Edits to a nanobody designed against a bacterial HicA family toxin

The target was a bacterial HicA family toxin of a type II toxin-antitoxin system.

Target sequence: MARLKPLPFREIKRRLELKGFVEASQRGSHVKFIRRSLTSIDTVVVPKKTEVPVGTLRSILSQAHIRPEDWDRLE

Starting nanobody, numbered sequentially along the chain: EVQLVESGGGLVQPGGSLTLSCAASGFDFSEYDLAWYRQAPGKKRELVAYILDNGRTIYMKSVKGRFTISRDNAKNSVYLQMNSLRAEDTAVYYCAAATFDPDDQYWGQGTLVTVSS

Co-folded model of the target and the binder:
């Protein structure tokens, strides 16, 4: 399992955008990103925090269908 | 109880038009993204069109320019206007609703659209 570390919203946004996500909407302190796939849409919600904890980040990667090794390469 | 009820399906000739409707209840409609998916016999369910809570729309390439998704938050309804229908558009069409919570997805029972001469 890849070693996930807490990250700020800014870095999570940067990495999601590198994986083809775009910022689509915002509700309060939460931002929705979307990426169209061949037959569906991937959606992921990221809190606007200076430190997003590992548990939340693991959920973000699961929602985004991003493998931990691919995520780590975006550093 | 959350419900999504599709209507408007039927038999139509190639080149024809249909409007699908989906009436929603049991949740705060304005907070949800809405989508139409379709499933042809023996195929996987695929996205057709998606409309976000802020009104932004996304279409699959195969339907862009022919289909239009819209929502009316006052009526808790989402629509799919289908023009220039083709035989390959034959499928069961499903209304779906999703939120910022990935476990909060709801599906209708589907409405059959058959495009045949």
């Amino acid at each position: 399992m890849a070693r996930l570390k807490p990250l700020p919203f800014r870095e999570i946004k940067r990495r999601l955008e590198l994986k083809g996500f775009v910022e689509a909407s915002q509700r309060g302190s939460h931002v929705k990103f979307i990426r169209r796939s061949l037959t569906s849409i991937d959606t992921v919600v990221v809190p606007k925090k200076t430190e997003v904890p590992v548990g939340t980040l693991r959920s973000i990667l699961s929602q985004a269908h991003i493998r931990p090794e691919d995520w780590d390469r975006l550093e | 109880e959350v419900q999504l009820v599709e209507s408007g399906g039927g038999l139509v000739q190639p080149g024809g038009s249909l409007t699908l409707s989906c009436a929603a209840s049991g949740f705060d409609f304005s907070e949800y993204d809405l989508a139409w998916y379709r499933q042809a016999p023996g195929k996987k369910r695929e996205l057709v069109a998606y409309i976000l809570d802020n009104g932004r729309t996304i279409y699959m390439k195969s339907v862009k320019g022919r289909f239009t998704i819209s929502r009316d938050n006052a009526k808790n309804s989402v629509y799919l206007q289908m023009n220039s229908l083709r035989a390959e558009d034959t499928a069961v069409y499903y209304c779906a609703a999703a939120t910022f919570d990935p476990d909060d997805q709801y599906w209708g029972q589907g409405t059959l659209v058959t495009v045949s001469s």

All structures and binding effects described here were predicted by computation, and none was measured experimentally.

The first mutant was Arg56Ile + Ile58Val + Asp101Leu. In the starting binder, which served as the parent sequence, CDR2 residue Arg56 hydrogen-bonded to the backbone of target Glu23, Ile58 rested against target Ile34, and Asp101 in CDR3 had no persistent contact. Predicted affinity was essentially unchanged, and the edits were dropped. Ile56 only grazed target Ala24, Val58 lay against target Arg36 and Ile41, and Leu101 found no partner. New packing may have offset the lost hydrogen bond.

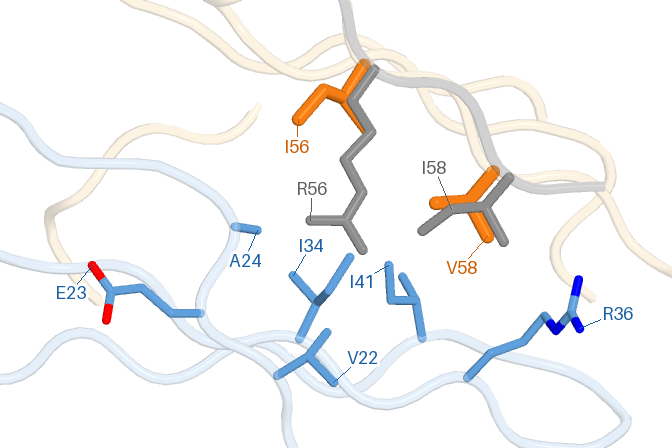
Ile58Val and Arg56Ile near target Glu23, Ala24, Ile34, Arg36 and Ile41, with old side chains gray, new ones orange and target residues blue. Dashes in these pictures mark polar contacts in a single prediction; a bond that most other predictions lack is treated as absent in the text.

In Leu34Met + Ile58Val + Tyr59Pro, the edits replaced a CDR1 leucine without steady target contact, the isoleucine on target Ile34, and a tyrosine whose backbone hydrogen-bonded to target Arg36. This mutant was expected to be a stronger binder and became the parent sequence. Val58 touched target Ile34, Arg36 and Ile41, Pro59 kept the backbone bond, and Met34 stayed outside the interface. A better fit of valine was plausible, but no edit could be credited individually.

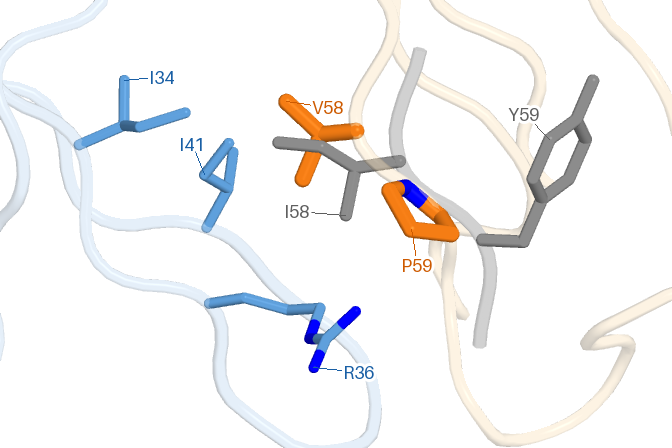
Ile58Val and Tyr59Pro beside target Ile34, Arg36 and Ile41.

Phe100Met replaced a CDR3 ring that lay against target Lys32 and Val45. Predicted affinity stayed about level, so Phe100 remained. Methionine kept only the contact with target Val45, suggesting that a flexible hydrophobic chain could substitute for the ring in this background.

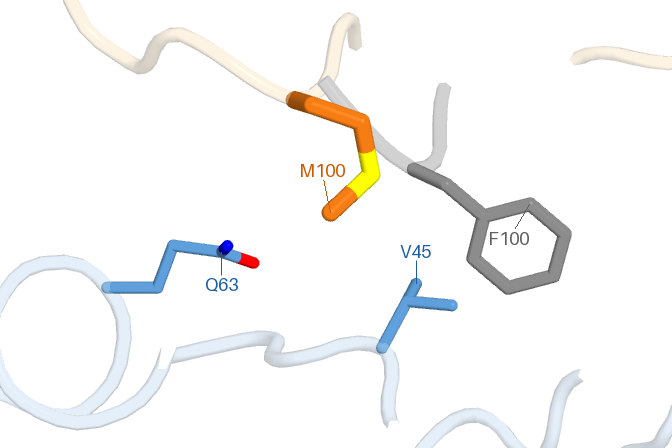
Phe100Met near target Val45 and Gln63, with the old binder superposed on the new pose.

The next mutant was Glu31Ala + Asn54Lys + Phe100Leu. Binder Glu31 had held target Arg27 through a salt bridge, packing and a backbone hydrogen bond, Asn54 had brushed target Ala24 and Ser25, and Phe100 had covered target Lys32 and Val45. Predicted affinity was lower, and the parent sequence was retained. The complex could not be modelled reliably, leaving the new contacts unknown. Removing an acid and adding a lysine may have been unfavorable near the target's basic Arg27 and Lys32.

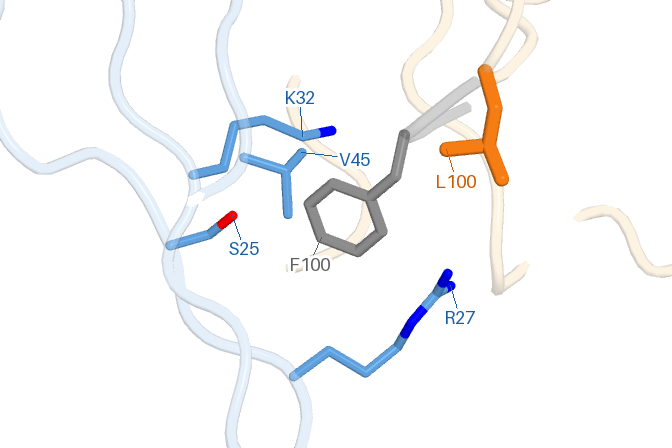
Phe100Leu near target Ser25, Arg27, Lys32 and Val45, with the mutant superposed on the parent's pose.

Asp53Glu lengthened, by one methylene, a CDR2 side chain that formed a salt bridge with target Arg27. Predicted affinity was higher, and the edit entered the parent sequence. Glu53 changed partners, forming a hydrogen bond with target Ser25 and a salt bridge with target Lys32. The extra reach probably placed the same charge in a more favorable site, while binder Glu31 still paired with target Arg27.

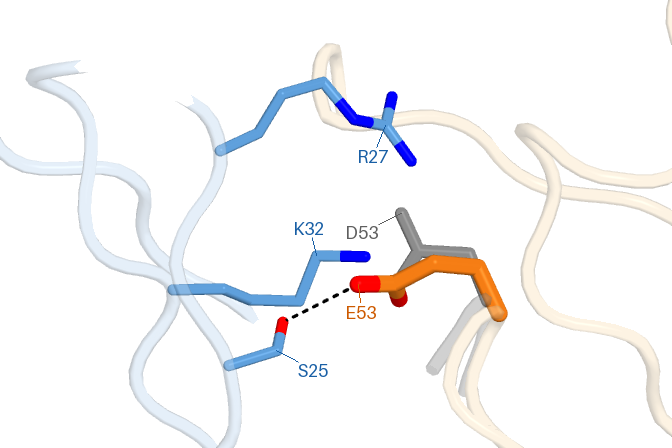
Asp53Glu among target Ser25, Arg27 and Lys32.

Glu31Arg + Leu52Gly altered the CDR1 acid paired with target Arg27 and the CDR2 leucine resting on target Ala24. The mutant was expected to be a much weaker binder and was discarded. No dependable binding arrangement emerged. Arg31 would presumably repel the target arginine, while glycine would remove nonpolar packing and loosen the loop, so either edit could have been responsible.

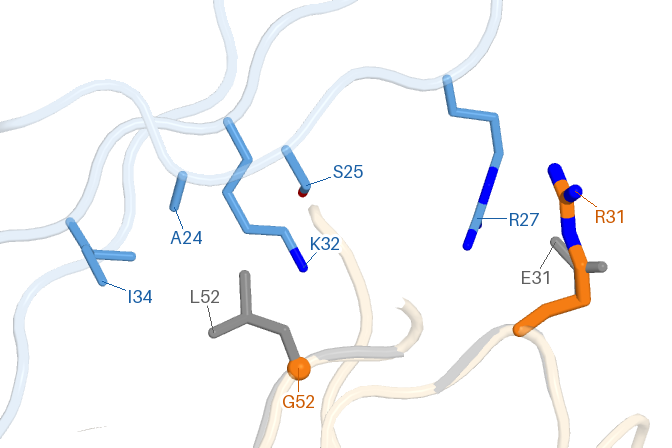
Glu31Arg and Leu52Gly near target Ala24, Ser25, Arg27, Lys32 and Ile34, with the mutant superposed on the parent's pose.

Leu52Glu + Pro102His replaced the same leucine on target Ala24, along with a CDR3 proline at the edge of target Gln63. Predicted affinity was far lower, and neither edit was kept. The binder's placement was too uncertain to assign contacts. Burying a carboxylate in the leucine's nonpolar site was a plausible cost, although His102 may also have contributed.

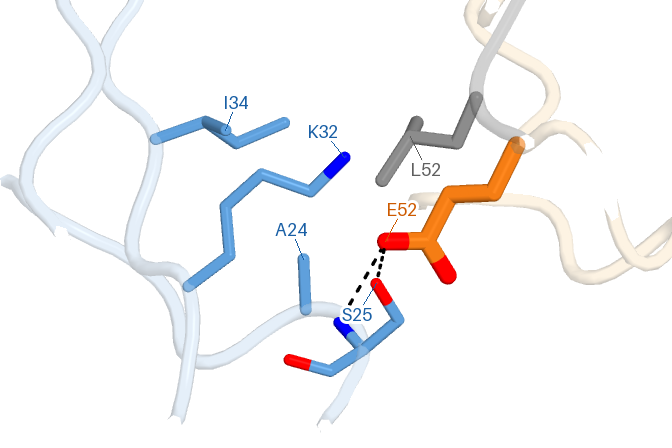
Leu52Glu beside target Ala24, Ser25, Lys32 and Ile34.

Asp33Glu + Val58Leu enlarged two binder residues, the first salt-bridged to target Lys32 and the second seated against target Arg36 and Ile41. A weaker binder was expected, and the parent sequence stood. Glu33 kept the salt bridge and also packed against the lysine, while Leu58 shifted to target Ile34. CDR3 gained contacts, but binder Glu53 lost its bonds to target Ser25 and Lys32, and binder Leu52 left target Ala24. The longer side chains may have displaced CDR2.

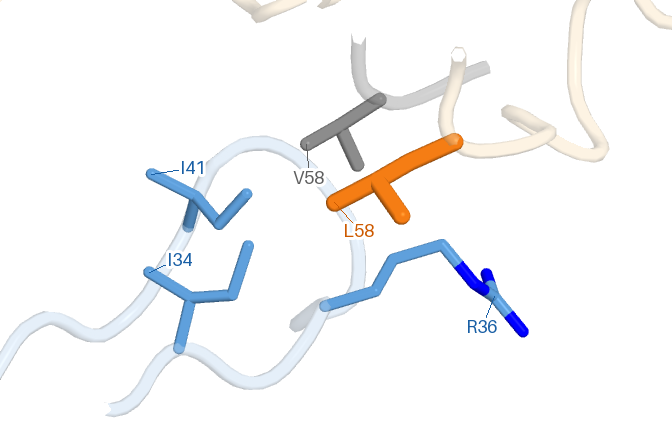
Val58Leu in the double mutant, with target Ile34, Arg36 and Ile41.

Val58Leu was then made alone, again replacing the valine against target Arg36 and Ile41. Its predicted affinity was lower than that of the parent sequence, so valine stayed. Leu58 touched only target Ile34, binder Arg56 lost its bond to the backbone of target Glu23, and binder Met60 separated from target Arg36. Leucine's shape apparently fitted less well than compact, beta-branched valine, which could also account for the preceding result.

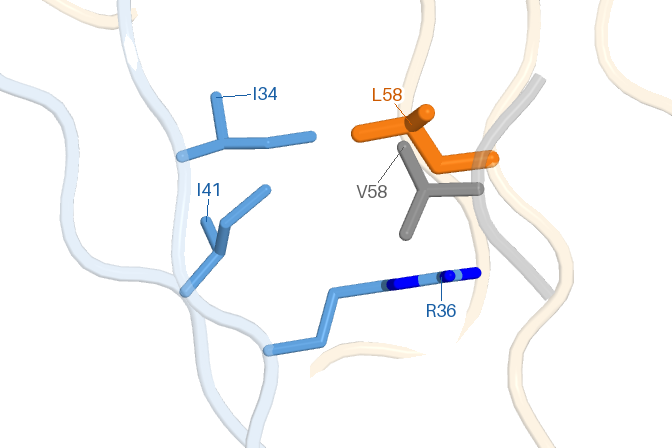
Val58Leu alone, with target Ile34, Arg36 and Ile41.

Ala98Phe + Pro102Gly changed two CDR3 residues, an alanine without steady target contact and the proline that skimmed target Gln63. Predicted affinity was higher, and both edits were carried forward. Neither new residue consistently touched the target, so their contacts did not explain the gain. An indirect effect on loop shape was possible, since binder Phe100 lay against target Gln26, Arg27, His30, Lys32 and Val45 in the new parent sequence.

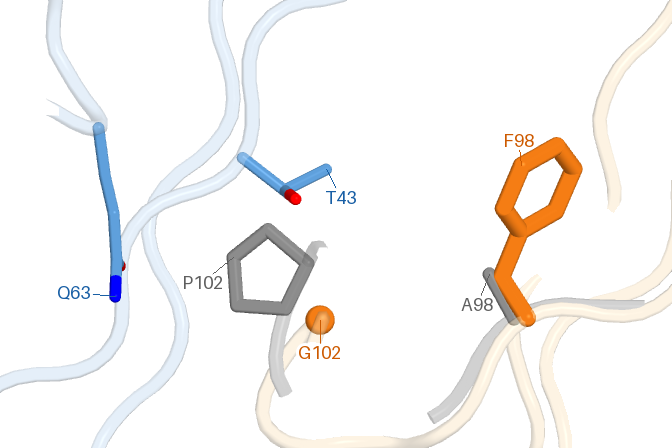
Pro102Gly and Ala98Phe, shown with target Thr43 and Gln63.

In Tyr50Trp + Leu52Gln + Phe100Tyr, the original tyrosine touched target Ile41, the leucine touched target Ala24, and the phenylalanine occupied the broad patch just described. This mutant was expected to be a far weaker binder and was not retained. It gave no trustworthy model of the complex. Added bulk or polarity at these packing sites probably interfered with the fit, though the edits could not be separated.

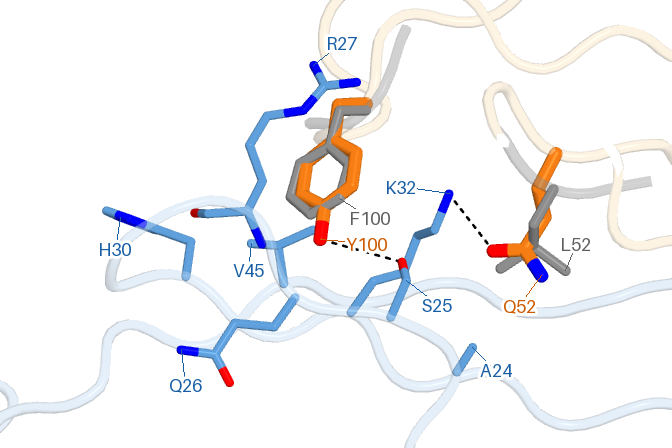
Phe100Tyr and Leu52Gln near target Ala24, Gln26, Arg27, His30, Lys32 and Val45.

Pro59Tyr + Asp101Phe restored the starting residue where the binder backbone bonded to target Arg36, and replaced an aspartate in marginal contact with target Val45 and Gln63. The mutant had higher predicted affinity and became the parent sequence. Phe101 settled against target His30 and Val45, and Tyr59 preserved the backbone bond. In the binder framework, Tyr37 gained a hydrogen bond to target Ser40 and Met60 reached target Leu38, although Glu53 in CDR2 lost its salt bridge to target Lys32. The new aromatic packing was a likely contributor, but the reversion may have helped too.

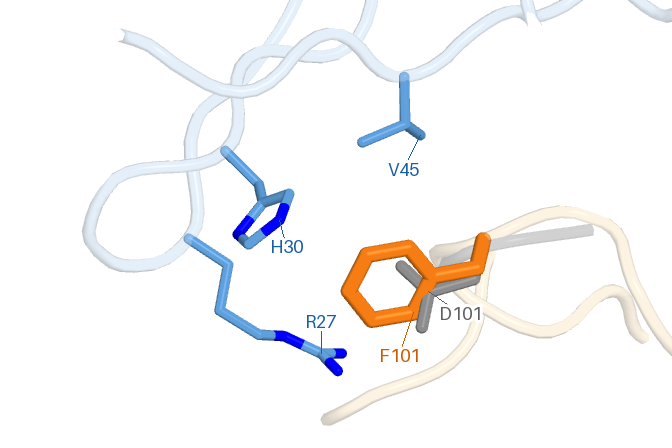
Asp101Phe beside target Arg27, His30 and Val45.

Asp104Ile replaced a CDR3 acid that had no regular partner on the target. Predicted affinity was lower, and the edit was set aside. Ile104 made no steady contact either, yet binder Leu47 lost target Ile41 and binder Phe101 lost target His30. The effect seemed indirect, perhaps arising from altered geometry at the base of the loop.

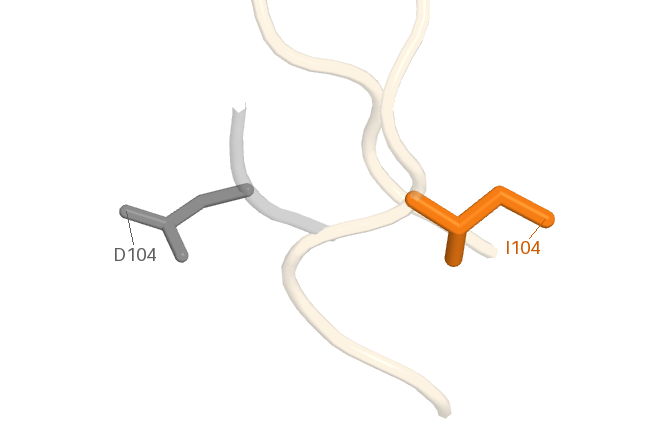
Asp104Ile with the old binder superposed on the new pose and no target residue near enough to draw.

Gly55Asp + Asp104Ile combined that edit with one at a CDR2 glycine, also without persistent target contact. The pair was expected to give a weaker binder, and the parent sequence was unchanged. Neither new residue engaged the target, while binder Glu53, Arg56 and Met60 lost contacts with target Ser25, Ala24 and Thr39, respectively. Because Asp104Ile alone had lowered predicted affinity, the role of Gly55Asp remained unclear.

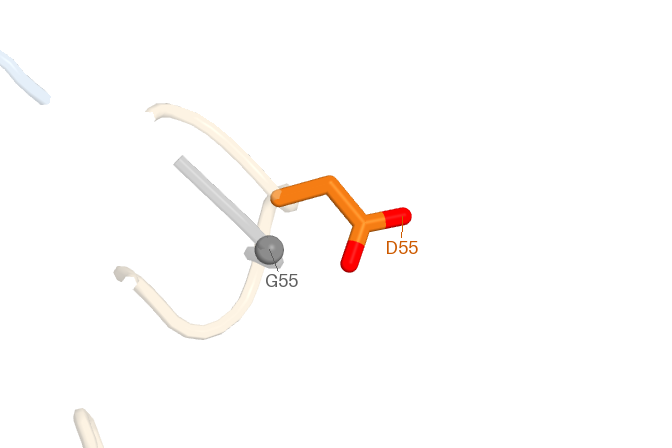
Gly55Asp, with no target residue within drawing distance.

Phe100Tyr + Phe101Val edited adjacent CDR3 rings. Phe100 had contacted target Gln26, Arg27, His30, Lys32 and Val45, with a backbone hydrogen bond to the lysine, and Phe101 had shared target His30 and Val45. Predicted affinity was much lower, and both phenylalanines were kept. Tyr100 retained only the packing against target Arg27, Lys32 and Val45, and Val101 had no lasting contact. Binder Glu31 lost its backbone bond to target Arg27, although binder Glu53 regained its salt bridge. Uncovering target His30 may have been a major cost, to which both edits could have contributed.

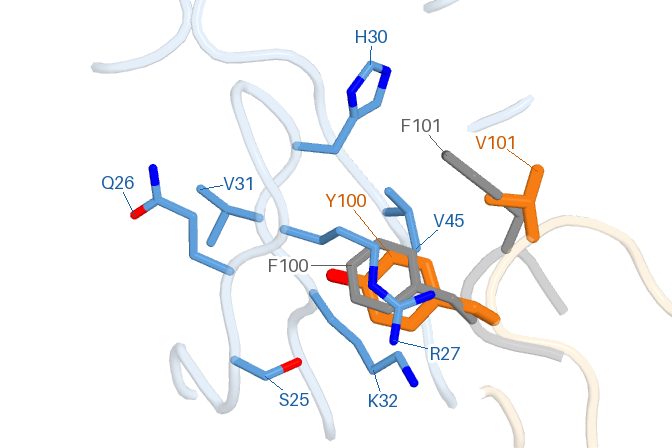
Phe100Tyr and Phe101Val among target Gln26, Arg27, His30, Lys32 and Val45.

Tyr32Phe + Gln105Glu involved CDR1 and CDR3 residues that did not consistently touch the target. The mutant was expected to bind about as strongly as the parent sequence and was not adopted. Both replacements stayed outside the interface, where such modest changes in shape were apparently tolerated.

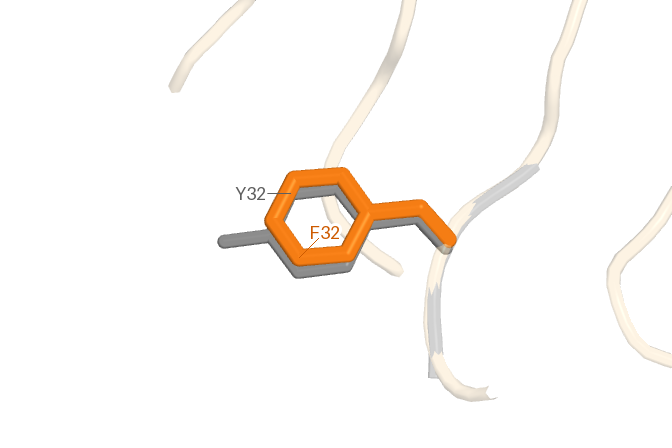
Tyr32Phe, with no target residue close enough to show.

Asp33Ser + Phe101Met replaced the acid salt-bridged to target Lys32 and the ring against target His30 and Val45. Predicted affinity was lower, and the edits were dropped. Ser33 hydrogen-bonded to target Lys32, binder Glu53 formed a salt bridge with that lysine, and Met101 kept both of the ring's partners. A neutral hydroxyl may have been a poorer match for lysine, or a flexible chain a poorer cover than a flat ring.

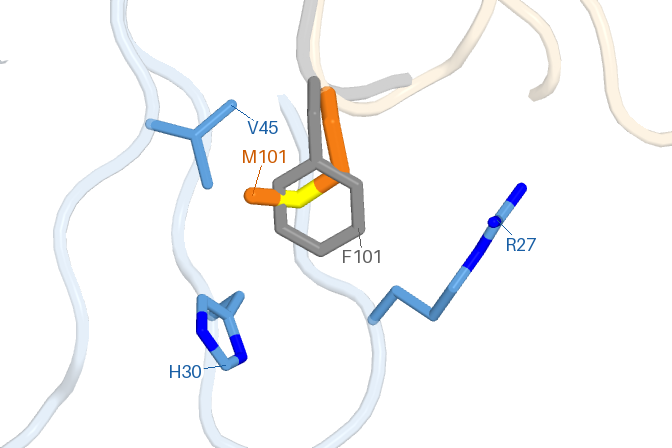
Phe101Met beside target Arg27, His30 and Val45.

The best design overall carried Leu34Met + Asp53Glu + Ile58Val + Ala98Phe + Asp101Phe + Pro102Gly, with position 59 back at tyrosine. Its predicted affinity was far higher than that of the starting nanobody, and its interface was modelled with confidence.

Final sequence: EVQLVESGGGLVQPGGSLTLSCAASGFDFSEYDMAWYRQAPGKKRELVAYILENGRTVYMKSVKGRFTISRDNAKNSVYLQMNSLRAEDTAVYYCAAFTFFGDDQYWGQGTLVTVSS

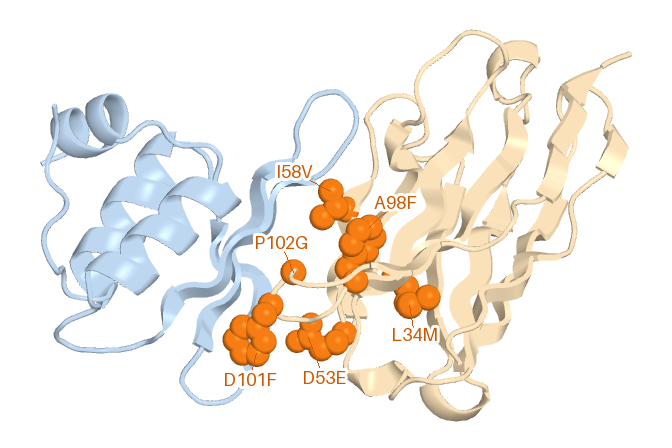
The whole final complex, with the target pale blue, the binder pale orange and side chains that differ from the start as orange spheres.

Taken together, the predictions favored acids facing the target's basic residues, with aromatic rings packed alongside. Binder Glu31 paired with target Arg27, and binder Asp33 with target Lys32. At binder position 53, glutamate reached target Ser25 and was preferred to aspartate, the only gain traced to a single edit. Phenylalanines at binder positions 100 and 101 covered target His30 and Val45, with Phe100 extending to target Gln26, Arg27 and Lys32. Methionine was tolerated at position 100 in an earlier background, and binder Phe98 and Gly102 were favored as a pair without direct contact.

Elsewhere, the favored binder used closely fitted hydrophobic side chains: Leu52 on target Ala24, Val58 on target Arg36 and Ile41, Leu47 and Tyr50 on target Ile41, and Met60 along target Arg36, Leu38 and Thr39. Hydrogen bonds from binder Tyr37, Asn54 and Arg56, and from the backbone at positions 47 and 59, bordered this packing. The predictions argued directly against leucine at binder position 58 and isoleucine in place of Asp104. On the less specific evidence of combined edits, they also favored avoiding loss of the acids at 31 and 33, glycine or polar residues at 52, tyrosine at 100, and nonaromatic replacements for Phe101.